Biochemist: The target is ribonuclease P subunit p25 from Anthozoa: MENYTRLNSRPVVEDPKEPWDIYVGNGSKVKAVISKALKILEESGEKVVLIGFGPTLNKTITCVEIIKRKKQDLHQNNKLFYKKMEDTWVPNQEGLDRLTVTRNVPAIKIVLSKTPLDENEPG

The starting nanobody, numbered sequentially along the chain, is: QVQLQESGGGLVQAGGSLRLSCVASGRIASIEMWVWFRQAPGKERKFVAAILLYVASTAESVKGRFTISRDNAKNTVHLQMNSLKPEDTAVYYCHSQHLPWFQDYWGKGTQVTVSS

Backbone model:
Amino acid sequence: MENYTRLNSRPVVEDPKEPWDIYVGNGSKVKAVISKALKILEESGEKVVLIGFGPTLNKTITCVEIIKRKKQDLHQNNKLFYKKMEDTWVPNQEGLDRLTVTRNVPAIKIVLSKTPLDENEPG
Amino acid sequence: QVQLQESGGGLVQAGGSLRLSCVASGRIASIEMWVWFRQAPGKERKFVAAILLYVASTAESVKGRFTISRDNAKNTVHLQMNSLKPEDTAVYYCHSQHLPWFQDYWGKGTQVTVSS
């Protein structure tokens, strides 16, 4: 990709977003993620789901650990998987078309719940 | 270039145990996620278990029987397989991705055969 710059990365299959979903992106701030998660759990929600991809995996796990320290008795269920991602590349010179490249990216989906999760879905 | 080498496969009676190991070698900056897959004859590869840092996830079909663990100092991941069943018979593959380029690395596989 020497003559190209990556514009963005997005999932090939877009999952529906739910009010309890928190996507942890490269620009996400840990304090903001934690505050949002705690607000969801305190005000309206039975659970919160943190979702991270590629470079944000460690940040996502760090956020979960901090949330669990701040709110006791949360149950946790983990799903580790590969997500098919689509990268859009823009040419560095005029006259070339955009490129779309797909790849498998490690992903994590962590459910934190006030009530016990299904015993058949341990993390 | 990273190379993955599985070991620990073999023939075992139903109800028995095996412990698979996968060692990474070569020039790597880090390994973010380790995954075990398995492939029975004539079937697609299926997810078995994954570990990222200390967070682990296992397929429903092996929940409670298989445990994944890692030894970062040795660049090694293990799959402890207990209460083995004939349907666990497959070639088991180790897979990892190295950031930042998300290069896929696969081992050559190790055969696990569970007799009834």

Structural biologist: All the structures and outcomes here are computed predictions, with nothing measured at the bench.

Biochemist: What does p.His98Asp do in the binder's CDR3?

Structural biologist: His98 has no stable contact with the target. The variant ranks higher and becomes the parent sequence. Asp98 makes no stable contact either, but neighbouring Leu99 now rests against target Pro106. The swap may help position the loop, though the contacts offer no direct explanation.

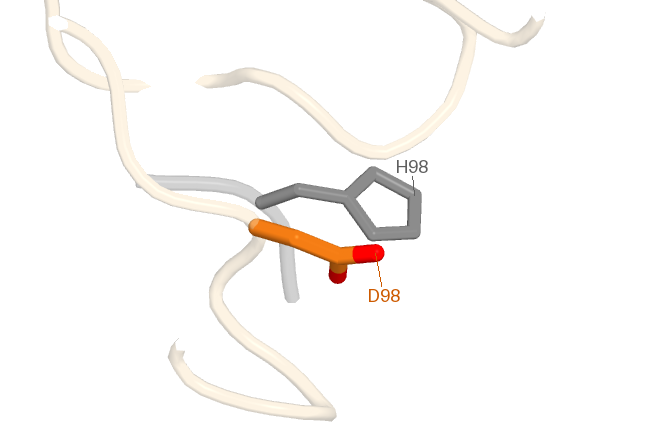
The p.His98Asp swap, with no target residue near enough to draw; close-ups show old side chains in gray, new ones in orange and target residues in blue. Throughout, dashed lines are the polar contacts of just the one model drawn; some don't hold up in repeat predictions, and the text doesn't count them.

Biochemist: And p.Val55Leu, in CDR2?

Structural biologist: Val55 lies against target Ile61 and Asn78. The ranking is essentially unchanged, so valine stays. Leucine keeps those contacts and reaches target Ile110, while binder Ala56 loses its backbone hydrogen bond to Asn78. The site seems to accept a larger hydrophobic side chain without rewarding it.

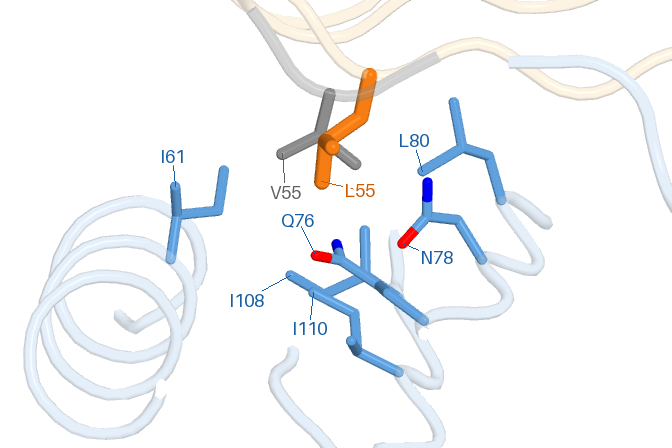
The p.Val55Leu swap, with target Ile61, Asn78, Leu80 and Ile110.

Biochemist: What about p.Tyr54Thr, next door?

Structural biologist: Tyr54 sits against Ile61 and Glu65 on a target helix and hydrogen-bonds to Glu65. This variant ranks about level, and the parent sequence stands. Threonine only grazes Ile61, but binder Leu53 gains contact with target Leu57 and Asn58, and binder Ser57 moves its hydrogen bond from the backbone of target Leu80 to that of Asn78. That rearrangement may compensate for the missing ring.

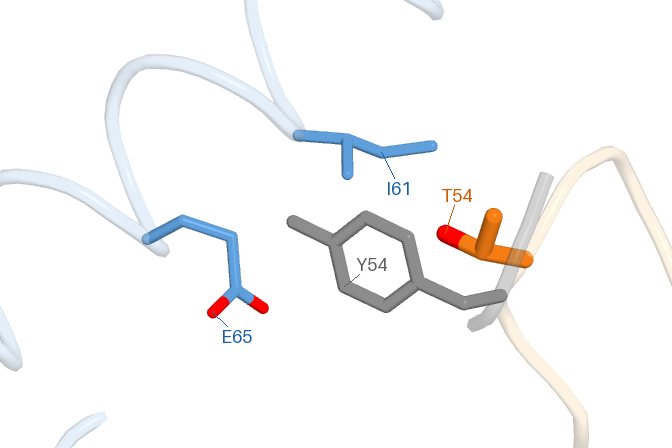
The p.Tyr54Thr swap, with target Ile61 and Glu65.

Biochemist: How do p.Ala56Ser and p.Phe102Ala fare together?

Structural biologist: The backbone of Ala56, in CDR2, hydrogen-bonds to target Asn78, and Phe102, in CDR3, leans on target Val105 and Pro106. The pair ranks lower and is dropped. The prediction gives no reliable placement for the binder. Removing an aromatic ring from a nonpolar patch could be costly, but neither swap can be blamed separately.

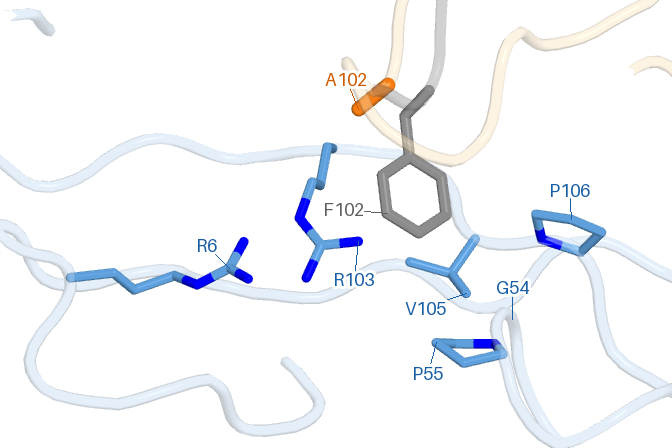
The p.Phe102Ala swap, with target Gly54, Pro55, Arg103, Val105 and Pro106.

Biochemist: What happens with p.Ser57Arg in CDR2?

Structural biologist: Ser57 touches Lys79 and Leu80 on a target strand and hydrogen-bonds to the Leu80 backbone. Arginine ranks far lower, so serine remains. No trustworthy arrangement of the complex emerges. A long side chain probably fits poorly so close to the strand, and a positive charge beside Lys79 may add to the difficulty.

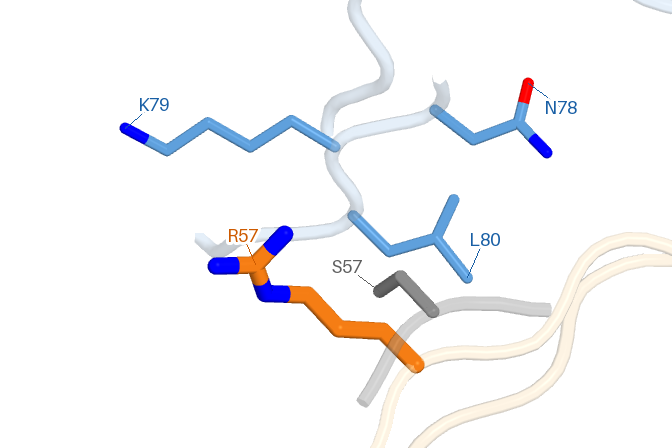
The p.Ser57Arg swap, with target Asn78, Lys79 and Leu80.

Biochemist: And p.Ile51Val, earlier in that loop?

Structural biologist: Ile51 only brushes target Leu80. The ranking hardly moves, and isoleucine is kept. Valine makes the same marginal contact, which suggests that the methyl group it lacks contributes little to the interface.

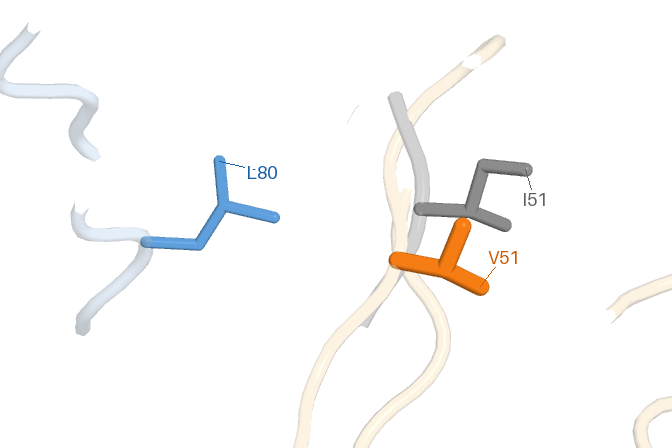
The p.Ile51Val swap, with target Leu80.

Biochemist: What does p.Leu53Arg do?

Structural biologist: Leu53, also in CDR2, rests on target Ile61. This variant ranks higher and takes over as the parent sequence, with Asp98 retained. Arginine still lies along Ile61 and adds hydrogen bonds to target Thr62 and the Asn58 backbone. Its aliphatic stem probably substitutes for leucine while its tip reaches polar groups on the helix. Elsewhere, binder Met33 gains contact with target Leu80, although some contacts disappear, including binder His95 against target Tyr82.

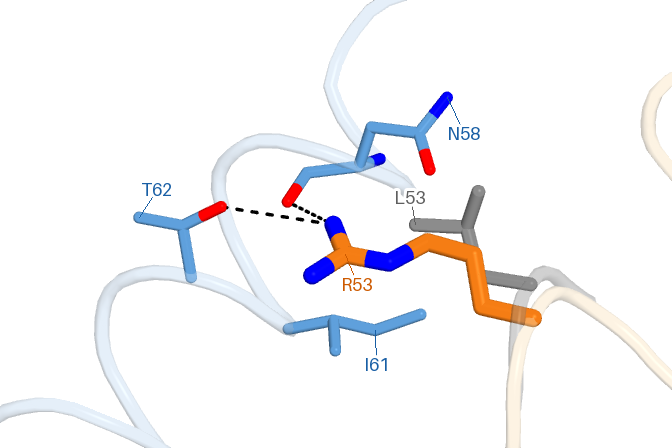
The p.Leu53Arg swap, with target Asn58, Ile61 and Thr62.

Biochemist: How about p.Val55Gln?

Structural biologist: In this parent sequence, Val55 nestles among target Ile61, Asn78, Leu80 and Ile108. Glutamine ranks far lower and is discarded. The binder's position becomes uncertain. Since leucine is tolerated here, polarity is a likelier problem than size: an amide gives up its bonds to water on entering a mostly hydrophobic site, with little in return.

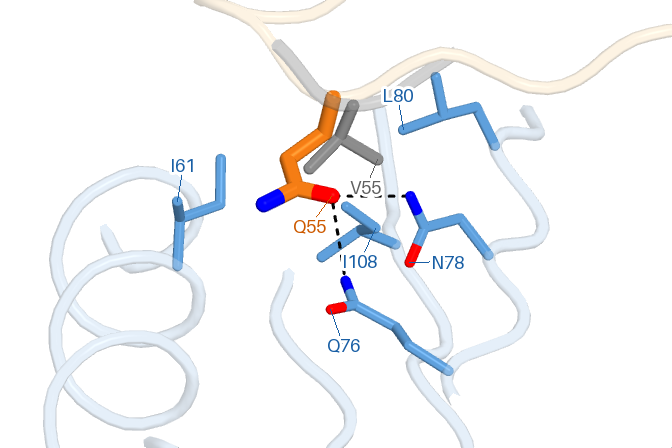
The p.Val55Gln swap, with target Ile61, Asn78, Leu80 and Ile108.

Biochemist: And p.Tyr54Arg combined with p.Val55Gln?

Structural biologist: Tyr54 covers target Ile61 and hydrogen-bonds to Glu65, while Val55 occupies that same hydrophobic site. The combination also ranks far lower, leaving the parent sequence intact. Again the complex has no dependable model. Arginine could in principle pair with Glu65, but glutamine alone already produces such a drop, so this says little about Arg54.

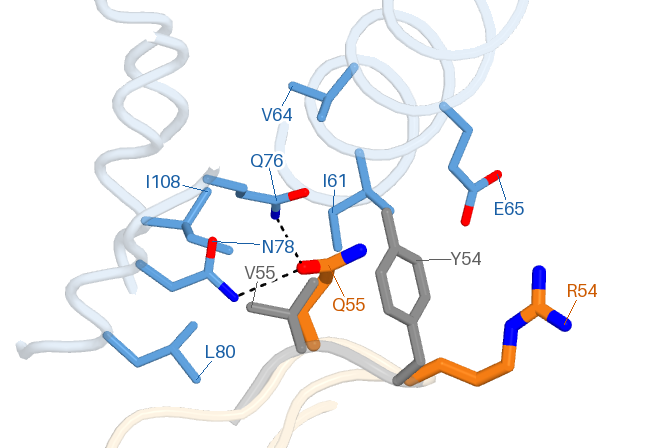
The p.Tyr54Arg and p.Val55Gln swaps, with target Ile61, Glu65, Asn78, Leu80 and Ile108.

Biochemist: What comes of p.Ser57Asn?

Structural biologist: Ser57 now touches target Lys79 and keeps its hydrogen bond to the Leu80 backbone. The variant ranks far lower and is set aside. Yet asparagine preserves both interactions and adds packing against Leu80, while binder Phe102 gains contact with target Pro106. The contacts don't account for the drop, although the position may simply favor a smaller residue.

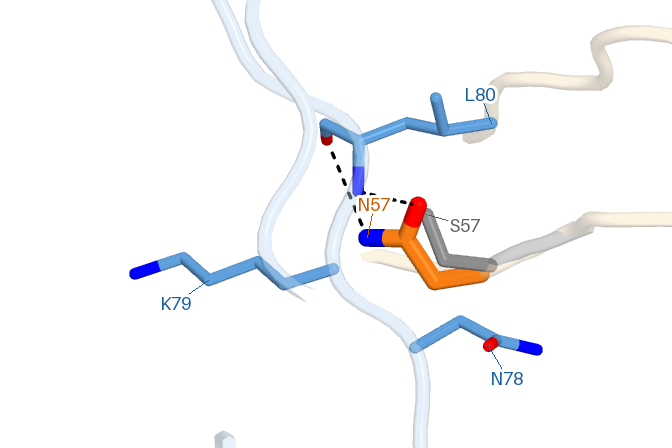
The p.Ser57Asn swap, with target Asn78, Lys79 and Leu80.

Biochemist: And p.Ser57Met?

Structural biologist: It replaces the same serine, beside target Lys79 and bonded to the Leu80 backbone. Methionine ranks far lower too, so serine stays. It touches Lys79 and Leu80 but loses the hydrogen bond. That loss can't be the whole story, because asparagine keeps the bond and still falls. What all three replacements share is greater bulk.

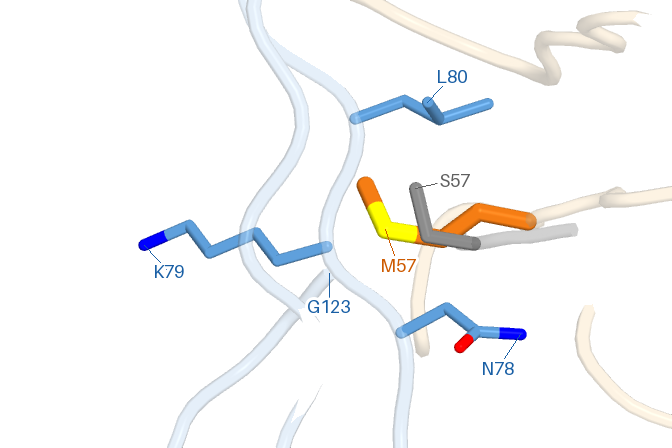
The p.Ser57Met swap, with target Asn78, Lys79 and Leu80.

Biochemist: What about p.Leu52Gln with p.Arg53Lys?

Structural biologist: Leu52, in CDR2, contacts target Leu57, Ile61 and Leu80. Arg53 lies on Ile61 and hydrogen-bonds to Thr62 and the Asn58 backbone. Together the swaps rank far lower, and neither is kept. No convincing binding position is predicted. Glutamine brings polarity into a hydrophobic cluster, and lysine offers fewer hydrogen-bond donors than arginine, so either or both could be responsible.

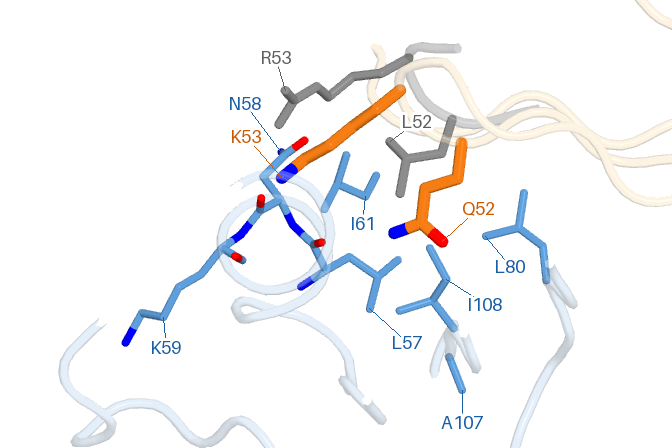
The p.Leu52Gln and p.Arg53Lys swaps, overlaid on the earlier design's pose, with target Leu57, Asn58, Ile61 and Leu80.

Biochemist: Over in CDR3, what does p.Leu99Phe do?

Structural biologist: Leu99 skims target Gly54, Leu57 and Pro106. The result is roughly a tie, so leucine remains. Phenylalanine settles against target Pro55, and binder Met33, His95 and Gln97 gain contact with target Tyr82, but binder Arg53 loses its hydrogen bond to Thr62. These gains and losses may cancel.

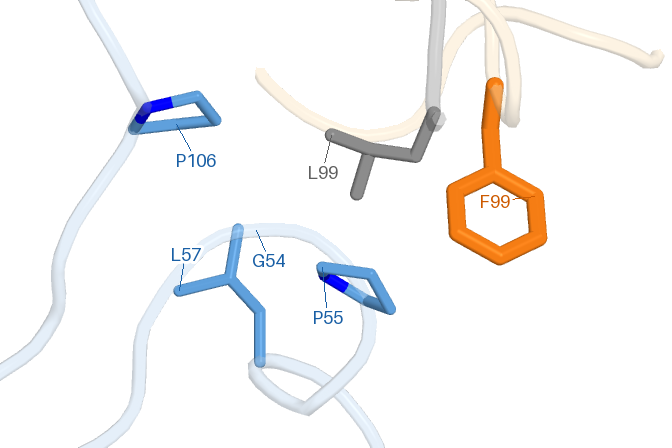
The p.Leu99Phe swap, with target Gly54, Pro55, Leu57 and Pro106.

Biochemist: How does p.Leu52His fare?

Structural biologist: Leu52 bridges target Leu57, Ile61 and Leu80. With histidine, the design ranks far lower and is not carried forward. The binder shifts: His52 touches Leu57 and hydrogen-bonds to target Asn58, but no longer reaches Ile61 or Leu80. Binder Glu32 loses its hydrogen bond to Asn58, and Arg53 loses its bonds to the helix. A polar ring seems a poor substitute for leucine here, consistent with the variant containing Gln52.

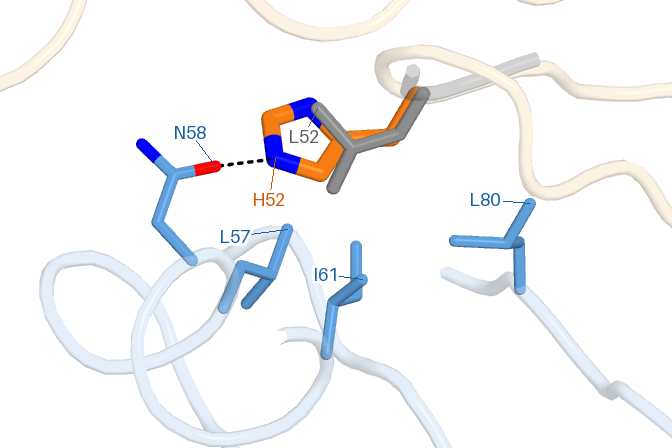
The p.Leu52His swap, with target Leu57, Asn58, Ile61 and Leu80.

Biochemist: What about p.Ile31Glu and p.Met33Leu in CDR1?

Structural biologist: Ile31 has no consistent target contact, and Met33 lies against target Leu80 and Pro106. The pair ranks higher, joining Asp98 and Arg53 in the new parent sequence. Leu33 keeps methionine's contacts, while Glu31 touches target Asn58 and hydrogen-bonds to it through its own backbone, as binder Glu32 loses its bond there. Binder Phe47 now meets target Tyr82, Tyr54 bonds to target Gln76, and Leu52 trades Leu80 for Asn58. The binder may be seated better overall, but neither swap can take individual credit.

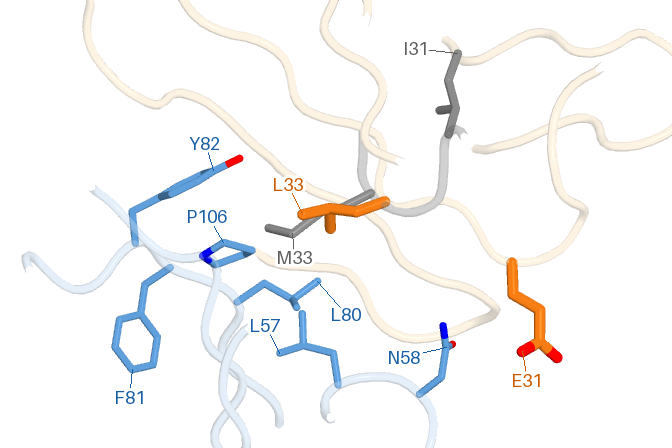
The p.Ile31Glu and p.Met33Leu swaps, with target Leu57, Asn58, Leu80, Tyr82 and Pro106.

Biochemist: What does p.Ser57Met do in this background?

Structural biologist: Ser57 still adjoins target Lys79 and hydrogen-bonds to the Leu80 backbone. Once more the variant ranks far lower, and serine is retained. Methionine touches both residues without the hydrogen bond, while binder Phe47 loses target Tyr82 and Val55 loses Leu80. That fits the idea that extra bulk here disturbs the surrounding packing.

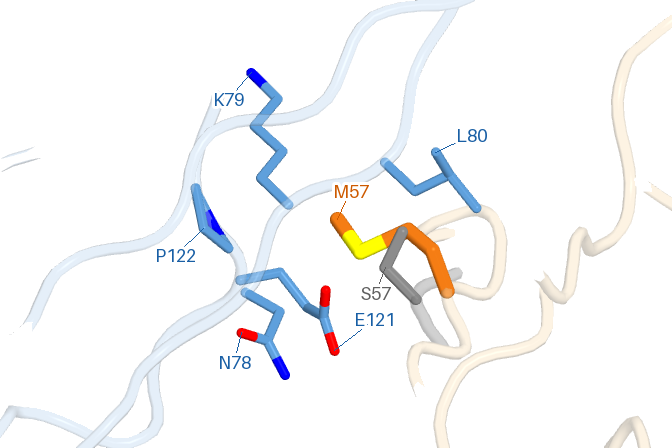
The p.Ser57Met swap, with target Asn78, Lys79, Leu80, Glu121 and Pro122.

Biochemist: And p.Gln97Tyr in CDR3?

Structural biologist: Gln97 makes only light contact with target Tyr82 and Pro106. Tyrosine ranks lower, so the parent sequence holds. The new ring rests on Pro106, but framework Phe47 loses contact with Tyr82. The larger side chain may gain local packing at the expense of the fit nearby.

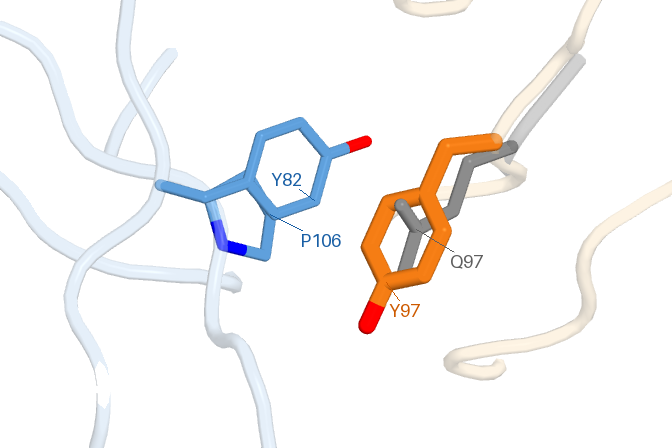
The p.Gln97Tyr swap, with target Tyr82 and Pro106.

Biochemist: Which design comes out best overall?

Structural biologist: The one carrying p.Ile31Glu, p.Met33Leu, p.Leu53Arg and p.His98Asp. It ranks far higher than the start, and its predicted interface is moderately confident. Its sequence is: QVQLQESGGGLVQAGGSLRLSCVASGRIASEELWVWFRQAPGKERKFVAAILRYVASTAESVKGRFTISRDNAKNTVHLQMNSLKPEDTAVYYCHSQDLPWFQDYWGKGTQVTVSS

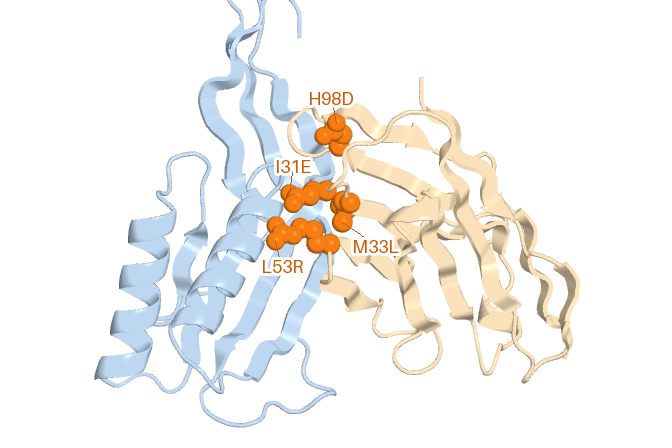
The whole final complex, with the target in pale blue, the binder in pale orange and side chains that differ from the start as orange spheres.

Biochemist: So what does this target want from a binder?

Structural biologist: The predictions favor hydrophobic coverage of target Leu57, Ile61, Leu80 and Ile108, with hydrogen bonds around the edges. CDR2 carries much of this, with leucine at binder position 52, valine or leucine at 55, arginine at 53 reaching the helix, and a small serine at 57 against the strand backbone. Around that core, binder Val35, Phe37 and Phe47 meet target Tyr82, while Leu33 and Leu99 cover Pro106. Glu31 and Leu33 are favored as a pair, and Asp98 apparently helps indirectly. Binder positions 51, 54 and 99 tolerate the single swaps tried.

The predictions argue against polar replacements at binder positions 52 and 55, bulkier residues at 57, tyrosine at 97, and combining Ser56 with Ala102. Added contacts alone are a poor guide to predicted binding, especially when they disturb the packing already in place.